# A nanobody against a Eubacteriales KOW domain-containing protein

The surface this nanobody covered on its target, a KOW domain-containing protein from Eubacteriales, was a patch of beta strands bordered by loops. The strands presented valine, phenylalanine, methionine and tryptophan side chains, while the loops supplied polar ones, including histidine, aspartate and asparagine. Nothing was measured in a lab: the structures were predicted, and each effect was judged by how the modelled interface scored.

Target sequence: MDIGDRVTITNYGHIDNKNVRSRDKGTIVDIVEFKGMYSICVEVDRHIKGHNGNGRGKDGHCVWVSPKTLALEVKKDNKKKRYE

Starting nanobody: QVQLVESGGGLVQAGGSLRLSCAASGFTLPILFGYWYRQAPGKEREWVAAIAMYYDLTEYADSVKGRFTISRDNAKNTVYLQMNSLKPEDTAVYYCYVYSGRGYWGQGTQVTVSA

In silico complex, binder last:
Amino acid sequence: MDIGDRVTITNYGHIDNKNVRSRDKGTIVDIVEFKGMYSICVEVDRHIKGHNGNGRGKDGHCVWVSPKTLALEVKKDNKKKRYE
Amino acid sequence: QVQLVESGGGLVQAGGSLRLSCAASGFTLPILFGYWYRQAPGKEREWVAAIAMYYDLTEYADSVKGRFTISRDNAKNTVYLQMNSLKPEDTAVYYCYVYSGRGYWGQGTQVTVSA
């Protein structure tokens, strides 16, 4: 997982924001690790009454979550045609 | 200006309980992680517990698992440590430590558990 990755919020554990839903989509805007703890800031596409991700995301759209809460979106950049 | 104020320490009998609080103020960045450490006389400071402030993840040292509970109240920027079934071995100065862009230490609160 890297900053800029597209992700979907999964139904894994509690998120400290009442408006975020399973299957919400967003972009990773920050990744923090400190003394064995991880937190990932996601800018969710819809307004969730969140925060601004320490200035790294759109205000009202950001939430801090566990890496385990996120599923990377499948990139559609590798289509193989099989005709010949 | 950044402040961490620990409270709730004191003298308690073995088998008793205490609740420590660490109230944070003056922080301009969110507190992402809270931690408790402790230091007994003549010993190195040791990690006790950790909490993620914005989702459900807690971690404990083996010596306190099942007896201590770390929690938080984000509206108050406060981290707590509920200490149950206290033993004389738990006697130490307890330090709050938080991550908000960098790490910050509290000044500590004394916990003394008598036999």

Numbering is sequential along each chain and follows no antibody scheme. Target residues are always labelled as such, and all others belong to the nanobody. Each round tested one mutation on the best design so far, called the baseline.

## CDR3 and CDR2 against the target's strands

Round 1 tested Y99F in CDR3, which scored about level with the starting design. Tyrosine had rested against target V32 and F34, and phenylalanine did the same. The hydroxyl therefore seemed to contribute little at this nonpolar spot, and Y99 was retained.

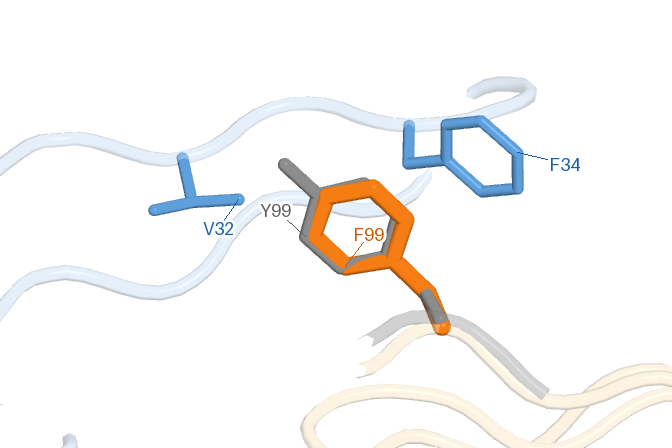
Y99F is shown beside target V32 and F34, with the old side chain in gray, the new one in orange and target residues in blue. Only one of the repeated predictions is pictured each time, with dashes for its possible hydrogen bonds; the text counts only contacts that most of the models share.

In round 2, Y55V in CDR2 outperformed the baseline in silico. The tyrosine had touched target S39, V65 and S66 and formed a hydrogen bond to the backbone of target Y38. Valine kept only target V65 and S66, and neighbouring Y54 stopped packing against target D16. Lost contacts do not explain a gain, although a compact side chain may have been easier to accommodate here. Y55V was carried forward.

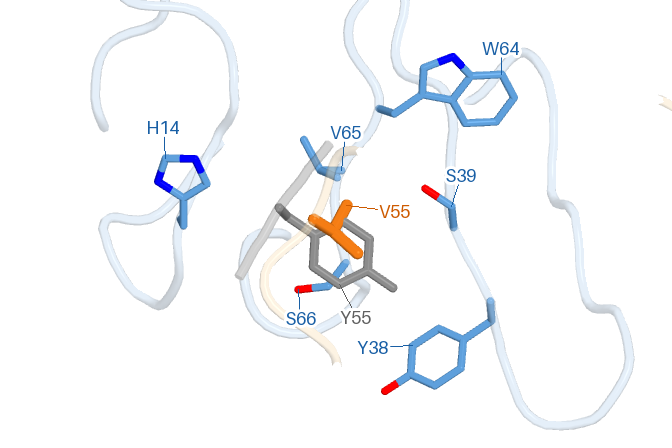
Y55V is shown with target H14, Y38, S39, W64, V65 and S66.

## The CDR1 aromatics near target F34 and M37

Round 3 introduced Y35L, and the design scored far below the baseline. Y35 had lain against target F34, K35 and M37, at the turn between two strands, with a hydrogen bond to the backbone of target F34. With leucine, the nanobody could not be placed reliably. Leucine is hydrophobic but lacks tyrosine's reach, ring and hydroxyl, any of which may have mattered.

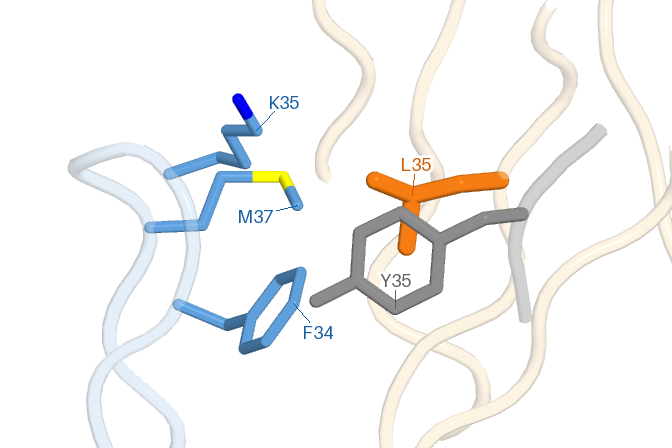
Y35L appears next to target F34, K35 and M37.

F33Q, in round 4, underperformed in silico by a wide margin. The phenylalanine had sat among target V32, F34, M37, Y38 and S39, spanning both strands. The glutamine variant gave no trustworthy binding arrangement. A flexible, polar amide was probably a poor substitute for a ring on this largely hydrophobic surface.

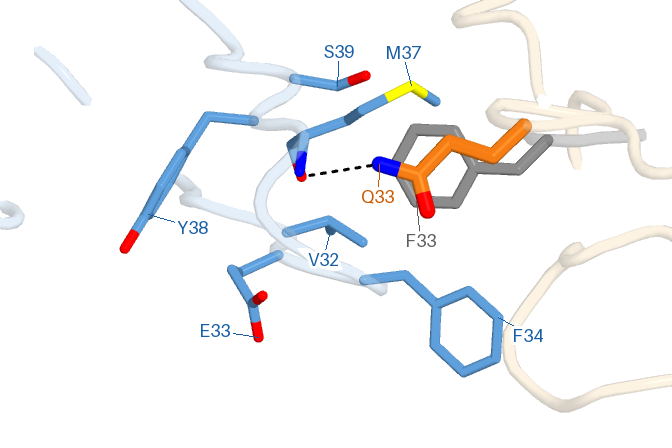
F33Q is drawn among target V32, E33, F34, M37, Y38 and S39.

With Y35Q in round 5, the nanobody was expected to be a weaker binder. Glutamine still touched target F34 but lost the backbone hydrogen bond and the contacts with target K35 and M37. The nanobody also shifted: F33 left target Y38 and S39 and met target E33, W47 reached target K35, A50 reached target F34, and P30 parted from target N54. This suggested that Y35 helped set the orientation of the whole binder, and it stayed in place.

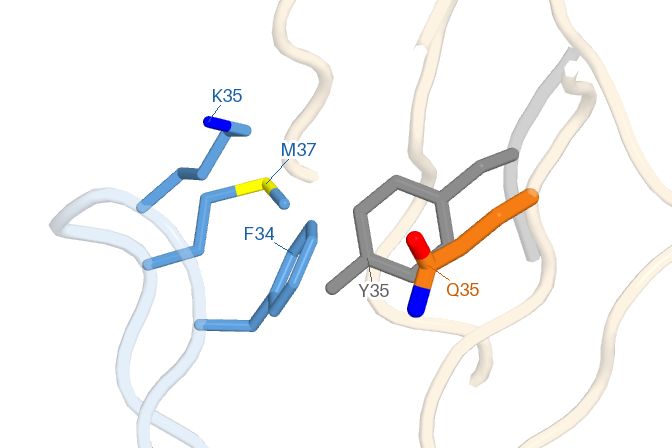
Y35Q is shown against target F34, K35 and M37.

Round 6 tried F33R, which scored far below the baseline. No dependable model of the complex emerged once the ring between target F34 and M37 was gone. Arginine has plenty of bulk, so size alone was apparently not enough, and its charge would be costly to bury among nonpolar side chains.

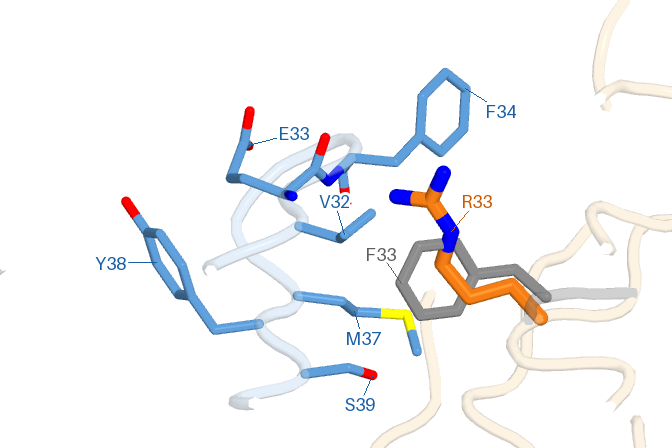
F33R appears with target V32, E33, F34, M37, Y38 and S39.

## CDR2 around target M37 and H14

I51L, the mutation in round 7, scored about the same as the baseline. Both isoleucine and leucine only grazed target M37. Elsewhere, Y54 regained its contact with target D16 and N74 formed a hydrogen bond to that residue, with no evident benefit. The mutation was not kept.

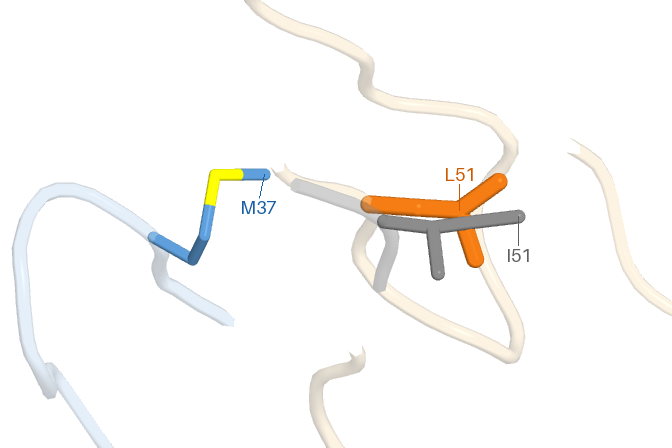
I51L is shown near target M37.

In round 8, L57R underperformed the baseline in silico. Leucine had covered target M37 and Y38, whereas arginine reached only the methionine. Y54 picked up target D16, but P30 lost target N54. A branched hydrocarbon probably matched the methionine and the aromatic ring better than a long, charged side chain did.

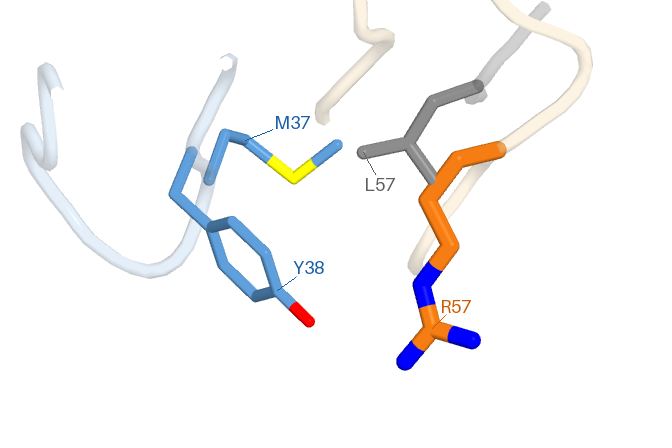
L57R is drawn beside target M37 and Y38.

Round 9 tested I51M, and the result was essentially a tie with the baseline. Methionine, like isoleucine, made only glancing contact with target M37. Together with I51L, this suggested that the position accepted similarly sized hydrophobic residues and had little direct role at the interface. I51 remained.

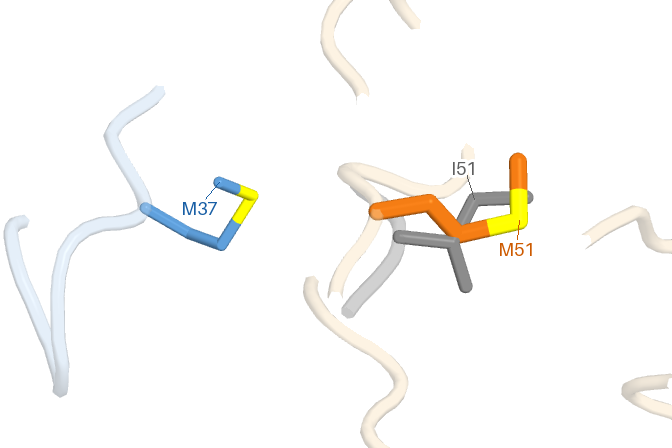
I51M appears alongside target M37.

A52Y followed in round 10 and scored below the baseline. Alanine had hardly reached target M37 and Y38, while tyrosine pressed against target M37 and S66. Backbone hydrogen bonds formed between Y54 and target D16 and between D56 and target H14, and V55 exchanged target S66 for target H14. In CDR1, however, P30 lost target N54 and F33 lost target V32. The added bulk may have improved CDR2 contact at the expense of CDR1.

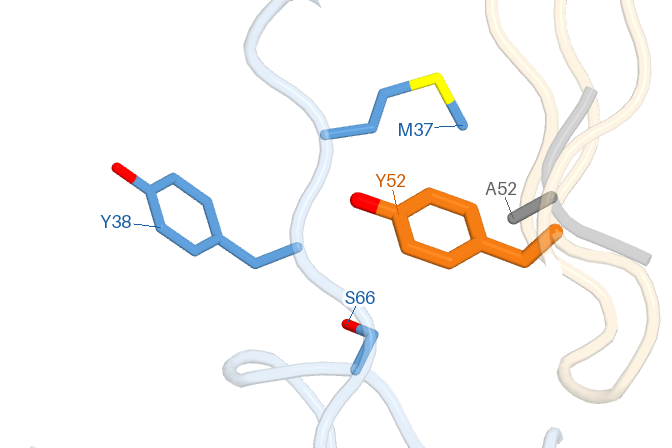
A52Y is shown with target M37, Y38 and S66.

Round 11 made A50N, giving a design expected to be a weaker binder. Both side chains touched target M37, and the variant added Y54 packing and an N74 hydrogen bond at target D16. The contacts did not account for the decline. One possibility is that an amide beside the methionine gave up water without finding a polar partner.

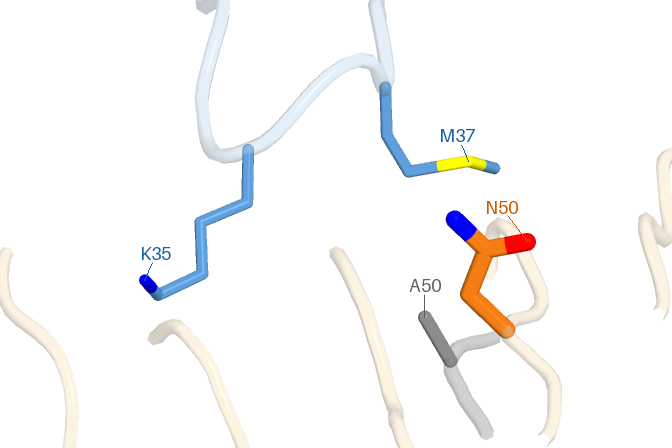
A50N is drawn near target K35 and M37.

D56P, in round 12, scored on a par with the baseline. Aspartate had leaned on target H14, and proline only brushed it, so that contact appeared to be worth little. The baseline still differed from the starting nanobody by Y55V alone.

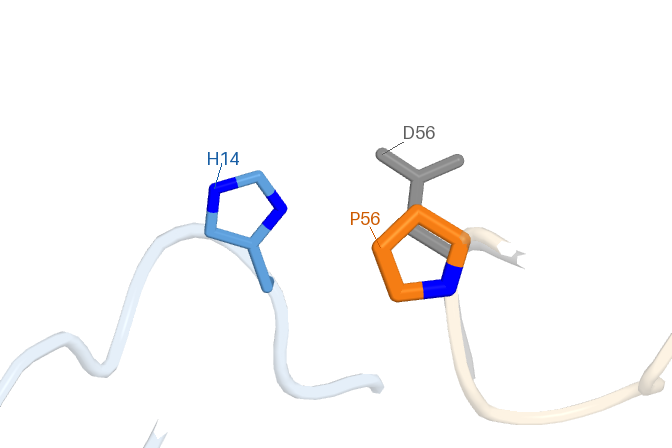
D56P appears next to target H14.

## CDR1 across the target's strands

Round 13 introduced L32R, which underperformed heavily in silico. Leucine had nestled against target V32 and W64, a natural setting for an aliphatic side chain. With arginine, the prediction did not settle on a reliable complex. The longer, charged residue was probably hard to fit against the valine and tryptophan.

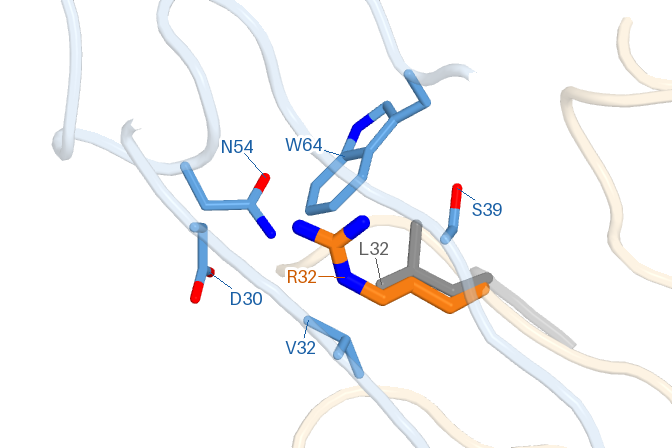
L32R, laid onto the earlier design's pose, is shown with target D30, V32, S39, N54 and W64.

In round 14, F33V scored far below the baseline. The ring's contacts with target V32, F34, M37, Y38 and S39 again gave way to an uncertain placement. Because valine is nonpolar, polarity could not be the whole explanation at this position. The glutamine, arginine and valine results together pointed to a need for a broad, flat hydrophobic group.

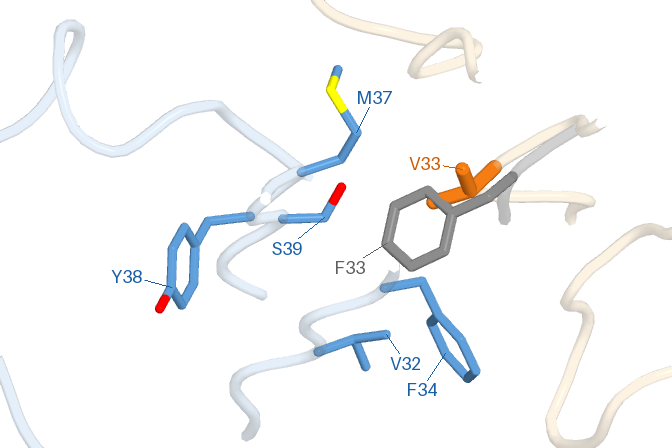
F33V is drawn among target V32, F34, M37, Y38 and S39.

The Y35D variant of round 15 was expected to be a much weaker binder. It yielded no convincing complex to compare with the baseline. Aspartate is short and charged, so it probably could neither cover target F34, K35 and M37 nor replace tyrosine's hydrogen bond to the backbone. Any attraction to the target's lysine was apparently too little to compensate.

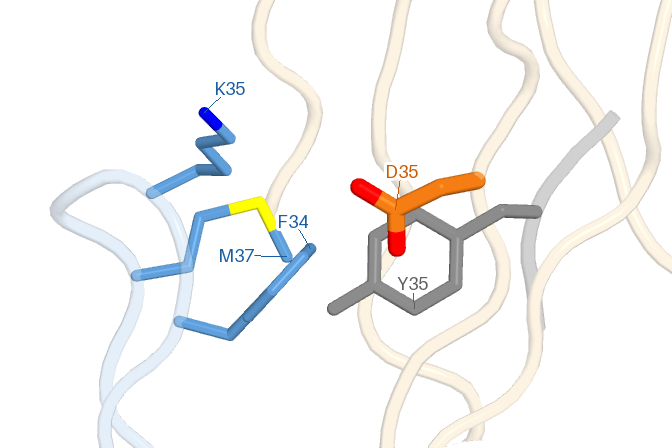
Y35D is shown beside target F34, K35 and M37.

## CDR1 beside target N54 and W64

Round 16 tested L29W, which scored above the baseline. In that baseline, leucine only skimmed target N54, whereas the larger tryptophan lay against it. E59 also gained contact with target M37, while P30 lost target N54 and D56 lost target H14. Better reach to the target's loop was a plausible reason for the gain, and W29 joined V55 in the baseline.

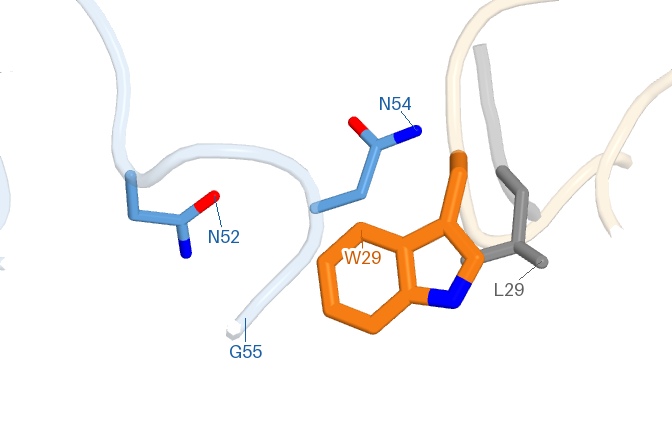
L29W appears with target N52, N54 and G55.

P30H, in round 17, outperformed the updated baseline in silico. Proline had made only marginal contact with target N54. Histidine packed against target H51 and N54 and hydrogen-bonded to target W64, and a backbone hydrogen bond linked the position to target N54. Contacts also returned between Y54 and target D16 and between D56 and target H14. Unlike proline, histidine offers a polar ring and a free backbone NH, which likely suited this polar rim. The mutation was kept.

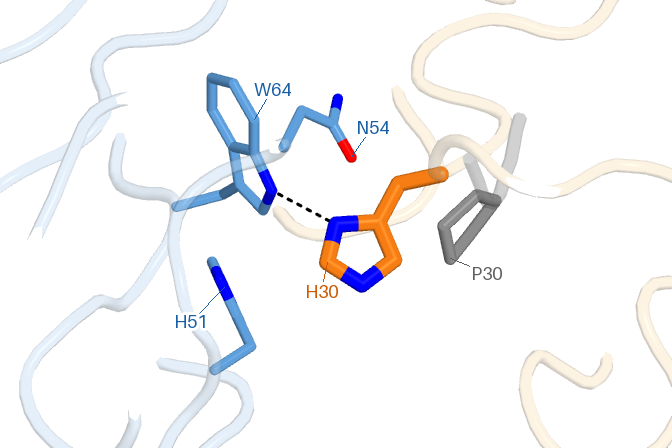
P30H is drawn with target H51, N54 and W64.

Round 18 tried L32H, and it scored far below the baseline. Histidine retained leucine's contacts with target V32 and W64 and added a hydrogen bond to target N54. F33 traded target S39 for target E33, V55 picked up target S39, and Y54 and D56 lost target D16 and H14, respectively. These changes did not obviously explain so large a drop. Read alongside L32R, the result suggested that a polar group here cost more than a hydrogen bond could repay.

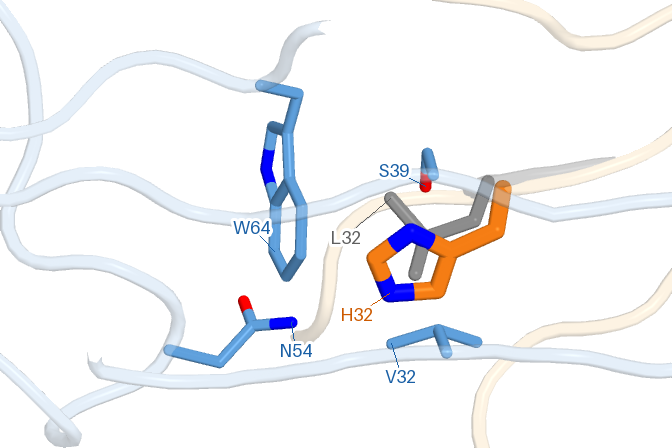
L32H is shown among target V32, S39, N54 and W64.

In round 19, W29R scored roughly even with the baseline. Arginine lay against target N54 as tryptophan had, although D56 lost its contact with target H14. Since such different residues performed alike, reach seemed more important here than aromatic character. W29 was retained.

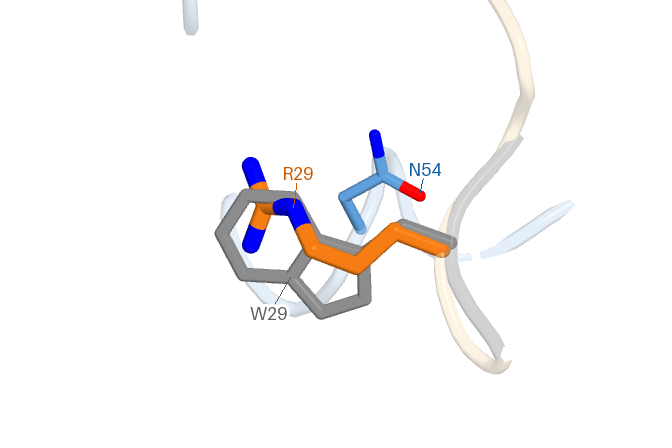
W29R appears beside target N54.

## The interface as a whole

The best design was the one from round 17, carrying L29W, P30H and Y55V. It scored far above the starting nanobody, and its interface was predicted with confidence.

Final nanobody: QVQLVESGGGLVQAGGSLRLSCAASGFTWHILFGYWYRQAPGKEREWVAAIAMYVDLTEYADSVKGRFTISRDNAKNTVYLQMNSLKPEDTAVYYCYVYSGRGYWGQGTQVTVSA

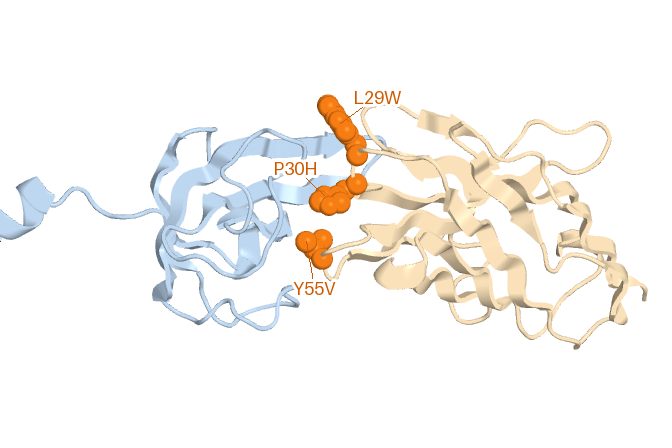
The whole final complex is shown with the target in pale blue, the nanobody in pale orange and the side chains that differ from the start as orange spheres.

The predictions favored a binder anchored by three CDR1 residues: an aliphatic L32 against target V32 and W64, an aromatic F33 across the strands, and Y35 packing on the turn while hydrogen-bonding to the backbone of target F34 and K35. Every replacement tried at these positions scored lower, usually by a large margin, even when the new residue was also hydrophobic.

Around that core, they favored a long side chain at position 29 to reach target N54, and histidine at position 30 to engage target H51, N54 and W64. In CDR2 they preferred a compact valine at 55, small alanines at 50 and 52, and a nonpolar leucine at 57. Positions 51 and 56 tolerated the changes tried, and position 99 did as well without its hydroxyl.

The changes to avoid, according to the predictions, were polar or charged residues at 32, 50 and 57, loss of the rings at 33 and 35, and extra bulk at 52. New hydrogen bonds accompanied a gain at the polar rim, but did not rescue variants that altered the hydrophobic centre.